A tryptophan sits midway along a helix of the plasmid stabilisation system protein from Pasteurellaceae, in a site that spans two helices and the edge of a strand. This protein is our target, and the starting design is a 92-residue helical minibinder.

Target sequence: MPKSWELSLTARSNVIEILQSVEDYTGHWLSAVSLWEQLQNKLDLIAFMPTIGRRREDGTLETFCRNYRIVYEIHLEKVYIITIIHSRRLYPRPS

Starting binder: MPRPLTPEERRGFRSLVARMGAAAGTPENMEAVREIAYRLLDRVFGEGGADPETLRRRLEEVRRRARTEAERIAARIVARFAERLIEEEEAQ

Predicted starting complex, target first:
Amino acid sequence: MPKSWELSLTARSNVIEILQSVEDYTGHWLSAVSLWEQLQNKLDLIAFMPTIGRRREDGTLETFCRNYRIVYEIHLEKVYIITIIHSRRLYPRPS
Amino acid sequence: MPRPLTPEERRGFRSLVARMGAAAGTPENMEAVREIAYRLLDRVFGEGGADPETLRRRLEEVRRRARTEAERIAARIVARFAERLIEEEEAQ
Repeated sequence: MPKSWELSLTARSNVIEILQSVEDYTGHWLSAVSLWEQLQNKLDLIAFMPTIGRRREDGTLETFCRNYRIVYEIHLEKVYIITIIHSRRLYPRPS
Repeated sequence: MPRPLTPEERRGFRSLVARMGAAAGTPENMEAVREIAYRLLDRVFGEGGADPETLRRRLEEVRRRARTEAERIAARIVARFAERLIEEEEAQ
């Protein structure tokens, strides 16, 4: 069972951009710090219990923290975080 | 800046540490970057701050002495922070 997490190069860039955007949009650095703390708490949970995510069609796993999708893989020694992206707004389902 | 950093400037530094520290990629490496970045901030600025020439000199020394990845990332964080403050002062 994985014991820690590691961000891919893409995920590192995603986090940097997300936090910069939140600080720019809100004008509040505390909002960006708070979001990053919540994201890290979720990443810790994923590393502790990797099966909480839903399997994607391509075989990777996904889960959410606030409005952000976290896409990951389970590796032998760690959980590898592929992408962290803002989820899209929910669409009404077709009937 | 030949004055102490303001609370707002310190909050801005904390934000830079959070954002640029993500480059370290793991919890352990990010903690190392954070610890080193605050030590470097104190070394570069000191208690009462420093003038831009002194800041630039200290930043060059910090960059030159960085050996580990965490030290290089932390040095970049402090450098980016100091350069922003120097640019703001020179623009006024």

Nothing here is measured: every structure and outcome comes from a computational prediction. Each design edits the incumbent, the best binder so far. Residues belong to the binder unless marked as the target's.

## Design 1: R11->H

With R11->H in place, the binder is predicted to outbind the starting design. Histidine, in helix 1, rests against target W29 as arginine did, and its ring may suit that aromatic surface better. M30 also gains contact with target Q40. This becomes the incumbent.

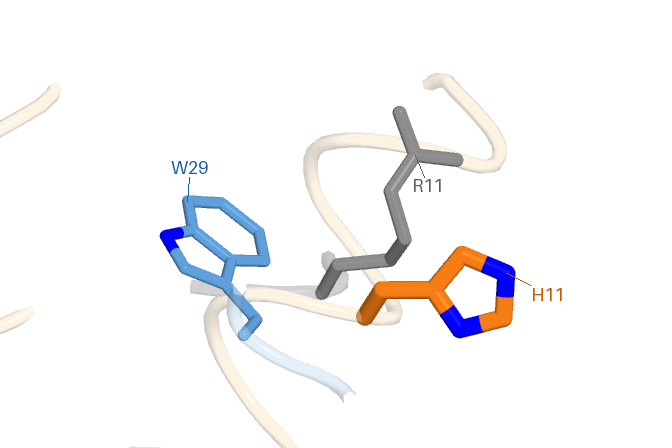
R11->H beside target W29, with the old side chain gray, the new one orange and the target blue. Each close-up shows one of several predicted models, with close polar atoms joined by dashes; the description keeps to bonds found in a majority of the models.

## Design 2: R14->K + A22->G + A23->L

Consider R14->K + A22->G + A23->L. Predicted affinity falls far below the incumbent's. In helix 1, R14 grazes target V33, A22 meets target V15, and A23 makes a backbone hydrogen bond to target R12. The variant cannot be placed reliably, so the cause stays open.

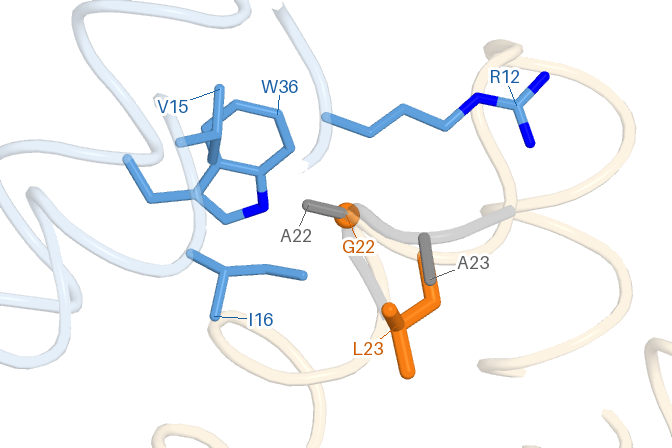
A22->G + A23->L near target R12, V15, I16 and W36.

## Design 3: E9->I + A24->V + P27->W

Provided E9->I + A24->V + P27->W is present, the binder's hold is expected to loosen sharply. No dependable complex emerges. E9 and A24 have little or no target contact, while P27, in helix 2, sits against target W5, making its bulky replacement a plausible suspect.

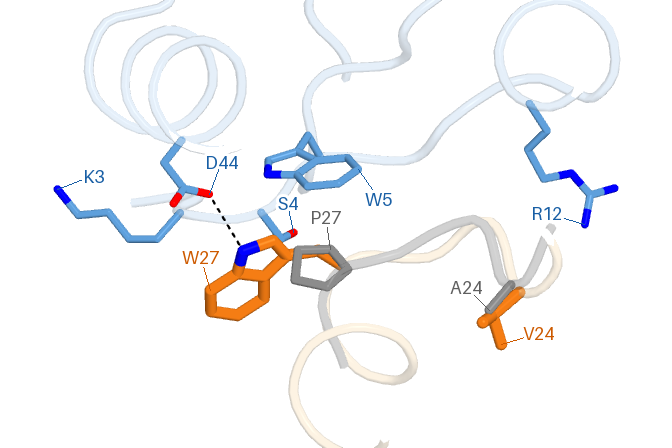
P27->W + A24->V near target S4, W5 and R12.

## Design 4: A22->G

With A22->G alone, the modelled binder badly underperforms the incumbent. Alanine's methyl group leans on target V15, whereas glycine only brushes target L7 and W36. The edit probably leaves a gap, and a new salt bridge from E69 to target R12 does not compensate.

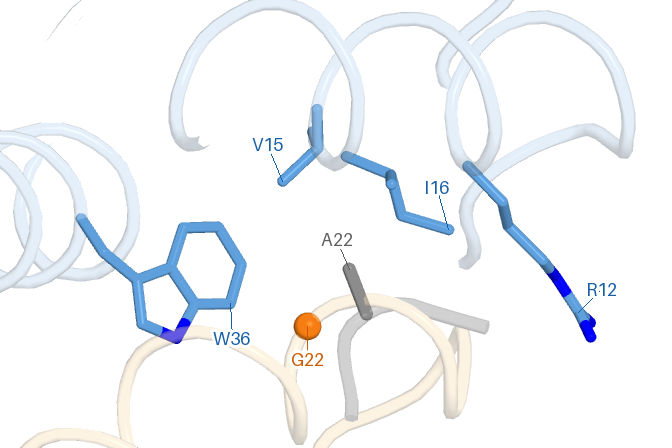
A22->G among target R12, V15, I16 and W36.

## Design 5: E8->Y + A23->G + E28->L

Consider E8->Y + A23->G + E28->L. Computed affinity is much lower. Position 8 still skims target W29, and G23 keeps the backbone bond to target R12. Position 28 loses its faint contact with target S4, and M30 leaves target Q40. These small changes hardly explain the drop.

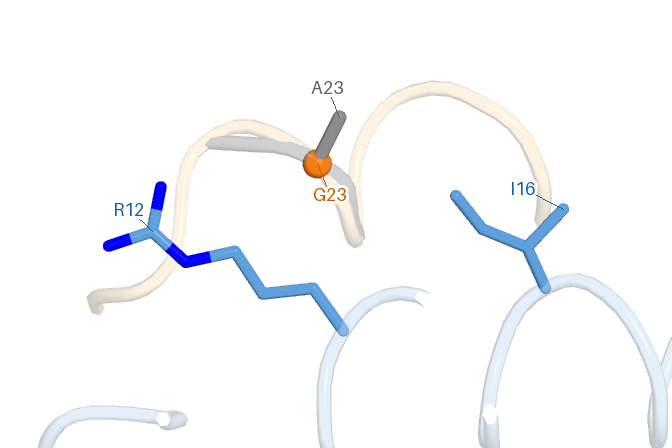
A23->G beside target R12 and I16.

## Design 6: G12->W + R19->H + P27->L

Given G12->W + R19->H + P27->L, the predicted hold loosens greatly. G12 has no stable target partner, but R19 lies along target L19 and Q20, and P27 meets target W5. Either patch could be disturbed, though the variant's placement is too uncertain to tell.

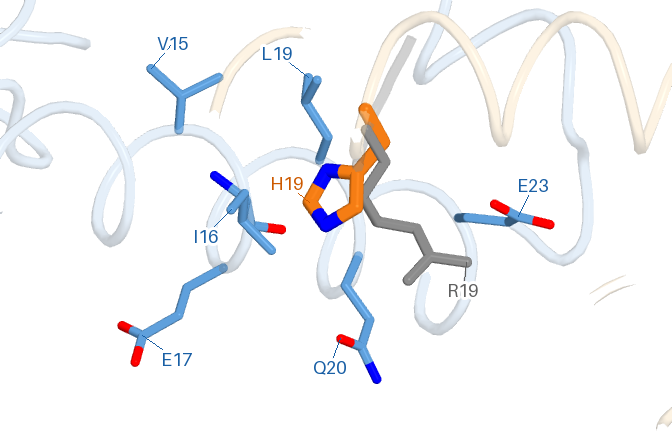
R19->H, overlaid on the earlier design's pose, near target L19, Q20 and E23.

## Design 7: R19->M + T26->K + P27->V

With R19->M + T26->K + P27->V in place, the binder is predicted to trail the incumbent by far. All the replaced residues touch the target, including loop residue T26 against target E6. No credible binding arrangement remains, and this design cannot apportion the blame.

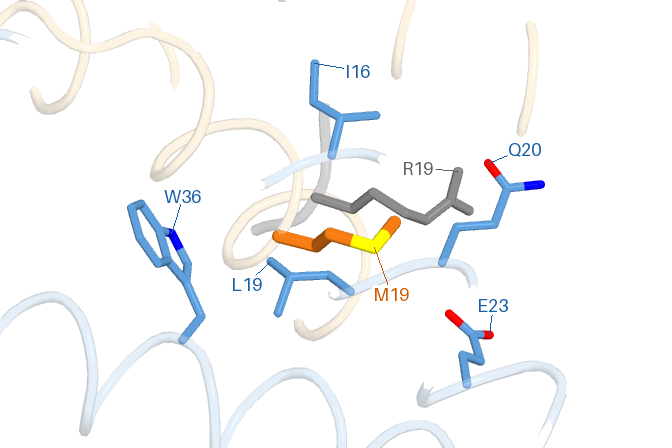
R19->M, laid onto the earlier pose, near target L19, Q20 and E23.

## Design 8: E8->K + F13->R + R84->K

Take E8->K + F13->R + R84->K. Modelled affinity drops steeply, with no trustworthy complex. Contacts offer little explanation, since only E8 even grazes the target, at W29. Perhaps replacing hydrophobic F13 with a charged residue unsettles the binder's own fold.

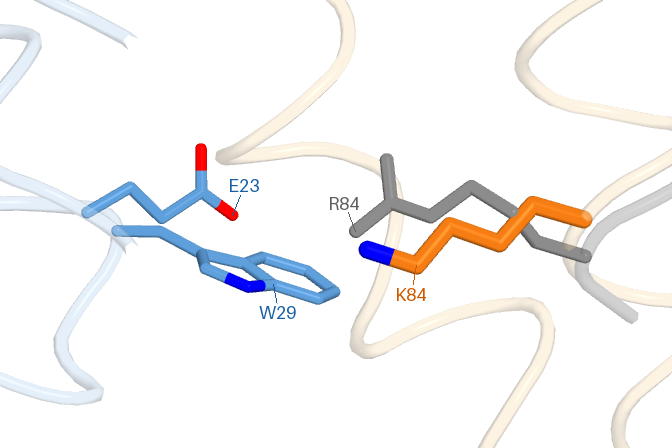
R84->K, laid onto the earlier pose, with target E23 and W29.

## Design 9: R19->Y

Provided R19->Y is present, the hold is expected to loosen. Tyrosine keeps contact with target L19, trades target Q20 for E23 and A32, and hydrogen-bonds to that glutamate. A22 also gains target W36. However, S15 loses its own bond to target E23, and M30 leaves target Q40, so the new contacts may displace more useful ones.

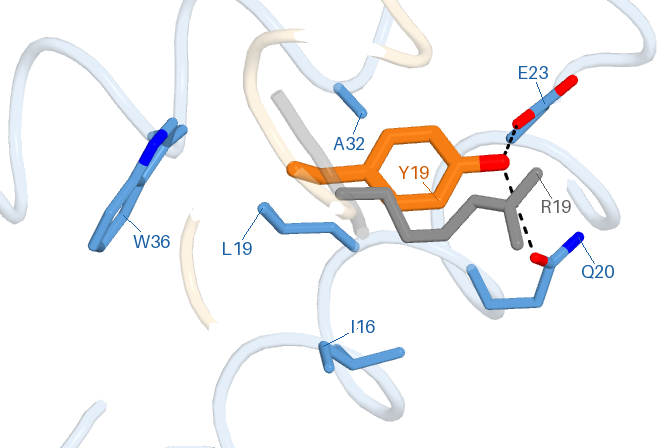
R19->Y among target L19, Q20, E23 and A32.

## Design 10: P27->V

With P27->V alone, the modelled binder falls far short of the incumbent and finds no reliable position. Valine is similar in size and also nonpolar, which suggests that proline's ring matters, either by fitting against target W5 or by shaping the start of helix 2.

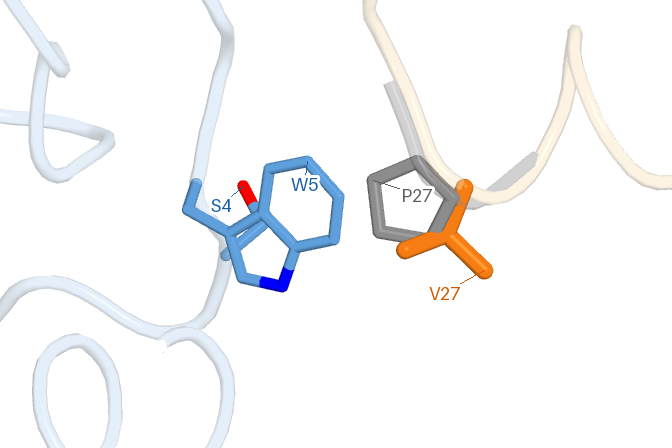
P27->V beside target S4 and W5.

## Design 11: R19->E

Consider R19->E. Predicted affinity is greatly lowered, and the binding geometry becomes uncertain. Glutamate is shorter than the arginine that reaches across target L19 and Q20, and its negative charge probably repels nearby target E23.

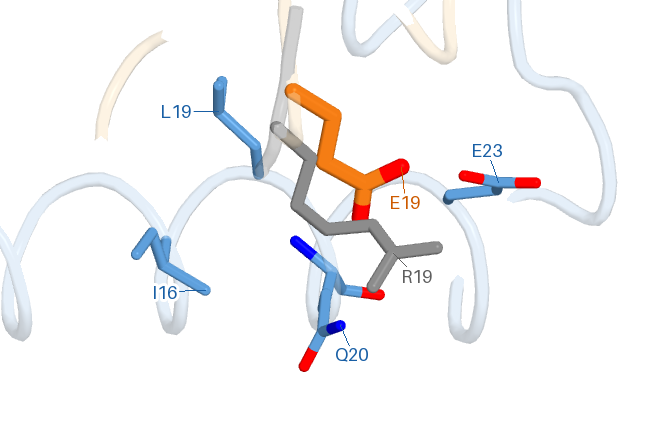
R19->E near target I16, L19, Q20 and E23.

## Design 12: E8->K + E9->F + A22->E

Given E8->K + E9->F + A22->E, the computed hold weakens severely. No convincing complex forms. E8 and E9 are peripheral, so a likely problem is putting a charged side chain where little A22 meets hydrophobic target V15, though that edit is not isolated.

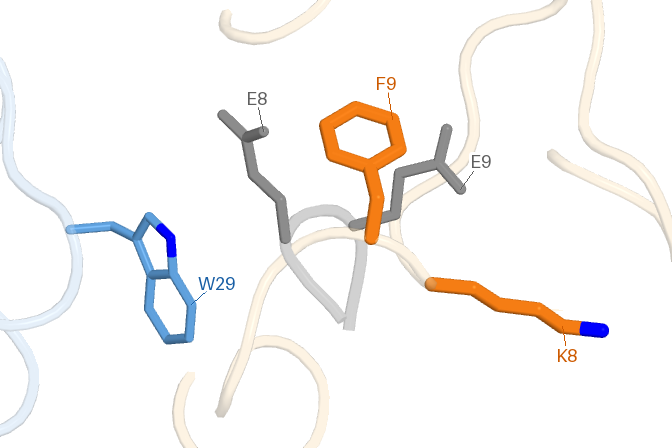
E9->F + E8->K with target W29.

## Design 13: R14->K + N29->D + M30->V

With R14->K + N29->D + M30->V in place, the binder is predicted to outbind the incumbent by a wide margin. K14 settles against target V33, which arginine only grazed. V30 keeps target W36 but gives up target W5 and Q40, while position 29 still has no steady partner.

Elsewhere, H11 gains a hydrogen bond to target W29, and A18 exchanges its backbone bond to target W36 for packing against target V33 and W36. The shorter valine may let helix 1 seat better, but credit belongs to the set. All three edits carry forward.

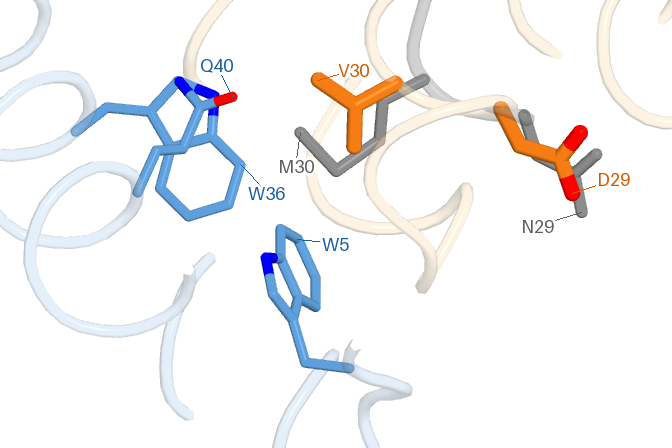
M30->V + N29->D near target W5, W36 and Q40.

## Design 14: A23->L

Consider A23->L. Relative to the new incumbent, predicted affinity is far lower. A23 bonds to target R12 through the backbone, which leucine could also do, yet the variant has no clear placement. The larger side chain may lack room in this setting.

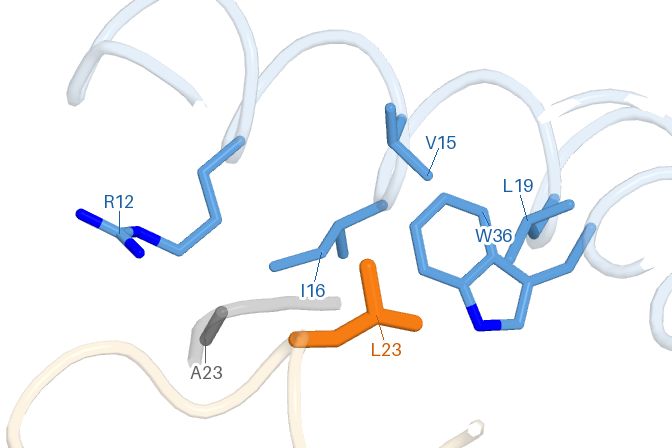
A23->L near target R12, V15 and I16.

## Design 15: A22->G

When A22->G is made in this incumbent, the predicted hold again loosens drastically. A22 now nestles against target V15 and W36. Removing its methyl group presumably empties that hydrophobic space, and the complex is no longer well defined.

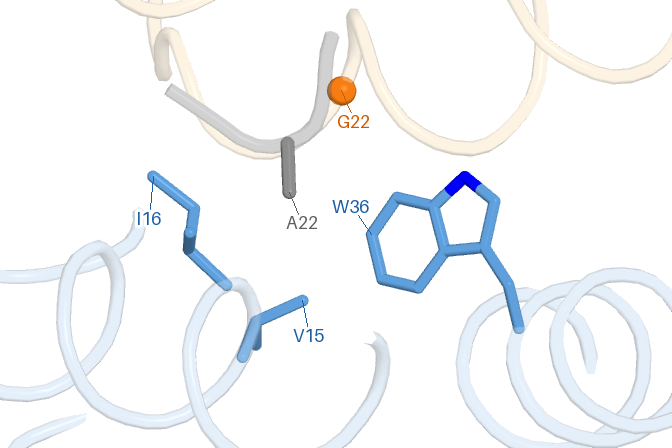
A22->G beside target V15, I16 and W36.

## Design 16: A22->G + A23->L + E31->R

With A22->G + A23->L + E31->R in place, the binder is predicted to outbind the incumbent, and replaces it. L23 keeps the backbone bond to target R12 and adds hydrophobic contact with target I16. G22 lightly touches the surface around target V15 and W36, and R19 gains packing against target E23.

Both A22->G and A23->L lose badly alone, so glycine may make room for leucine to fit. Yet the pair also loses in design 2, which lacks D29, V30 and R31. Context evidently matters, and E31->R may contribute, although neither residue there steadily contacts the target.

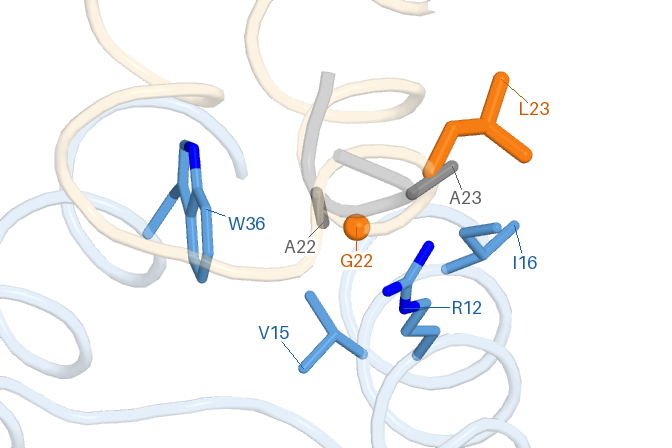
A22->G + A23->L near target R12, V15, I16 and W36.

## Design 17: K14->P + G22->I + E28->Y

Take K14->P + G22->I + E28->Y. Computed affinity plunges, leaving no dependable structure to inspect. Proline removes the lysine lying against target V33 and may kink helix 1, while isoleucine could crowd target V15 and W36. E28 only brushes target S4.

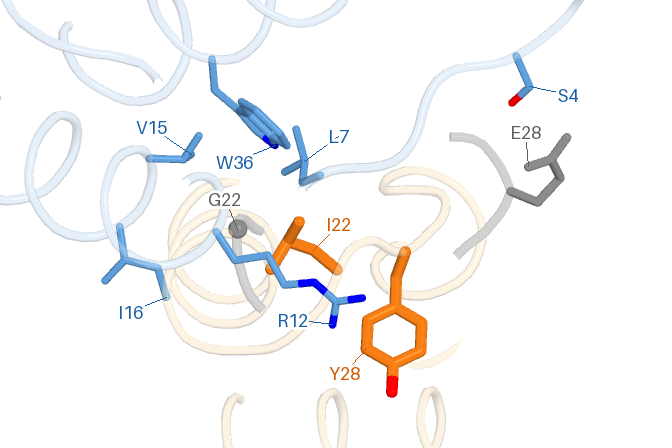
G22->I + E28->Y, laid onto the earlier pose, near target S4, V15 and W36.

## Design 18: H11->L + R19->M + L23->D

Provided H11->L + R19->M + L23->D is present, the hold is expected to loosen greatly. The placement is unreliable, but chemistry suggests reasons. Leucine offers target W29 no ring, methionine cannot reproduce R19's salt bridge with target E23, and aspartate is a poor partner for target I16.

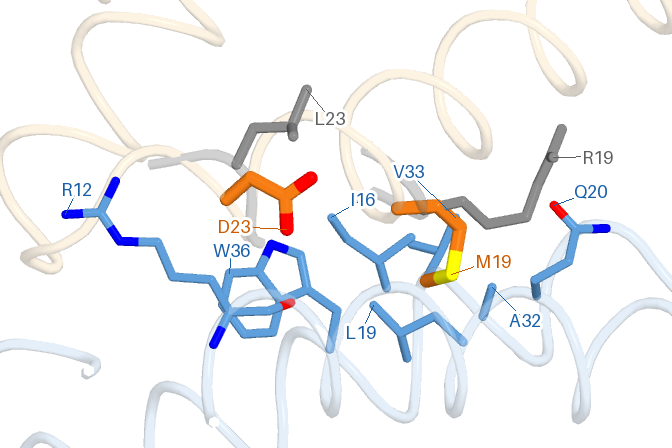
R19->M + L23->D, laid onto the earlier pose, near target R12, I16, L19 and Q20.

## Design 19: P27->L

With P27->L in place, the modelled binder greatly underperforms the incumbent and has no settled position. As with valine, hydrophobicity alone seems unable to replace proline against target W5.

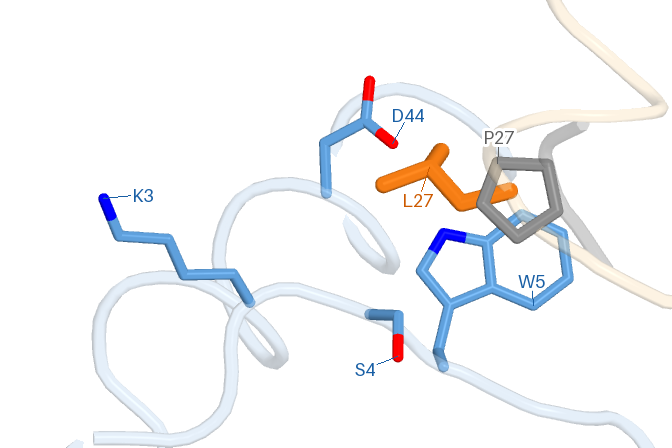
P27->L near target S4 and W5.

## What this target wants

The best binder is design 16, predicted to bind far better than the start. It carries R11->H + R14->K + A22->G + A23->L + N29->D + M30->V + E31->R.

Final binder: MPRPLTPEERHGFKSLVARMGGLAGTPEDVRAVREIAYRLLDRVFGEGGADPETLRRRLEEVRRRARTEAERIAARIVARFAERLIEEEEAQ

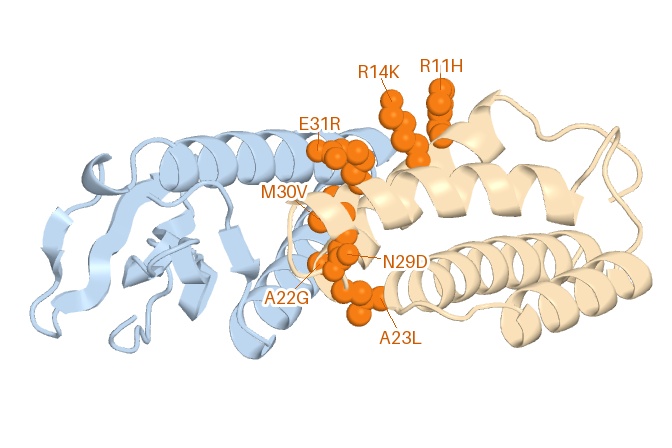
The final complex, with the target pale blue, the binder pale orange and side chains changed from the start as orange spheres.

The predictions favor a helix that lays H11 against target W29, K14 against target V33, and small A18 against target V33 and W36, with compact V30 also meeting that tryptophan. Position 19 favors long, positive arginine, which covers target L19, hydrogen-bonds to target Q20 and pairs with target E23. S15 bonds to the same glutamate, and E69 forms a salt bridge with target R12.

At the strand edge, the favored arrangement has G25 bonding backbone to backbone with target L7, T26 against target E6, and proline at 27 against target W5. Position 22 does best small: alanine beside A23, or glycine when L23 reaches target I16, a pairing favored only alongside the other final edits.

The predictions argue against replacing P27, putting an acid or a tyrosine at 19, or making either A22->G or A23->L alone. Larger residues at 22 also look risky, though they appear only in combination with other edits.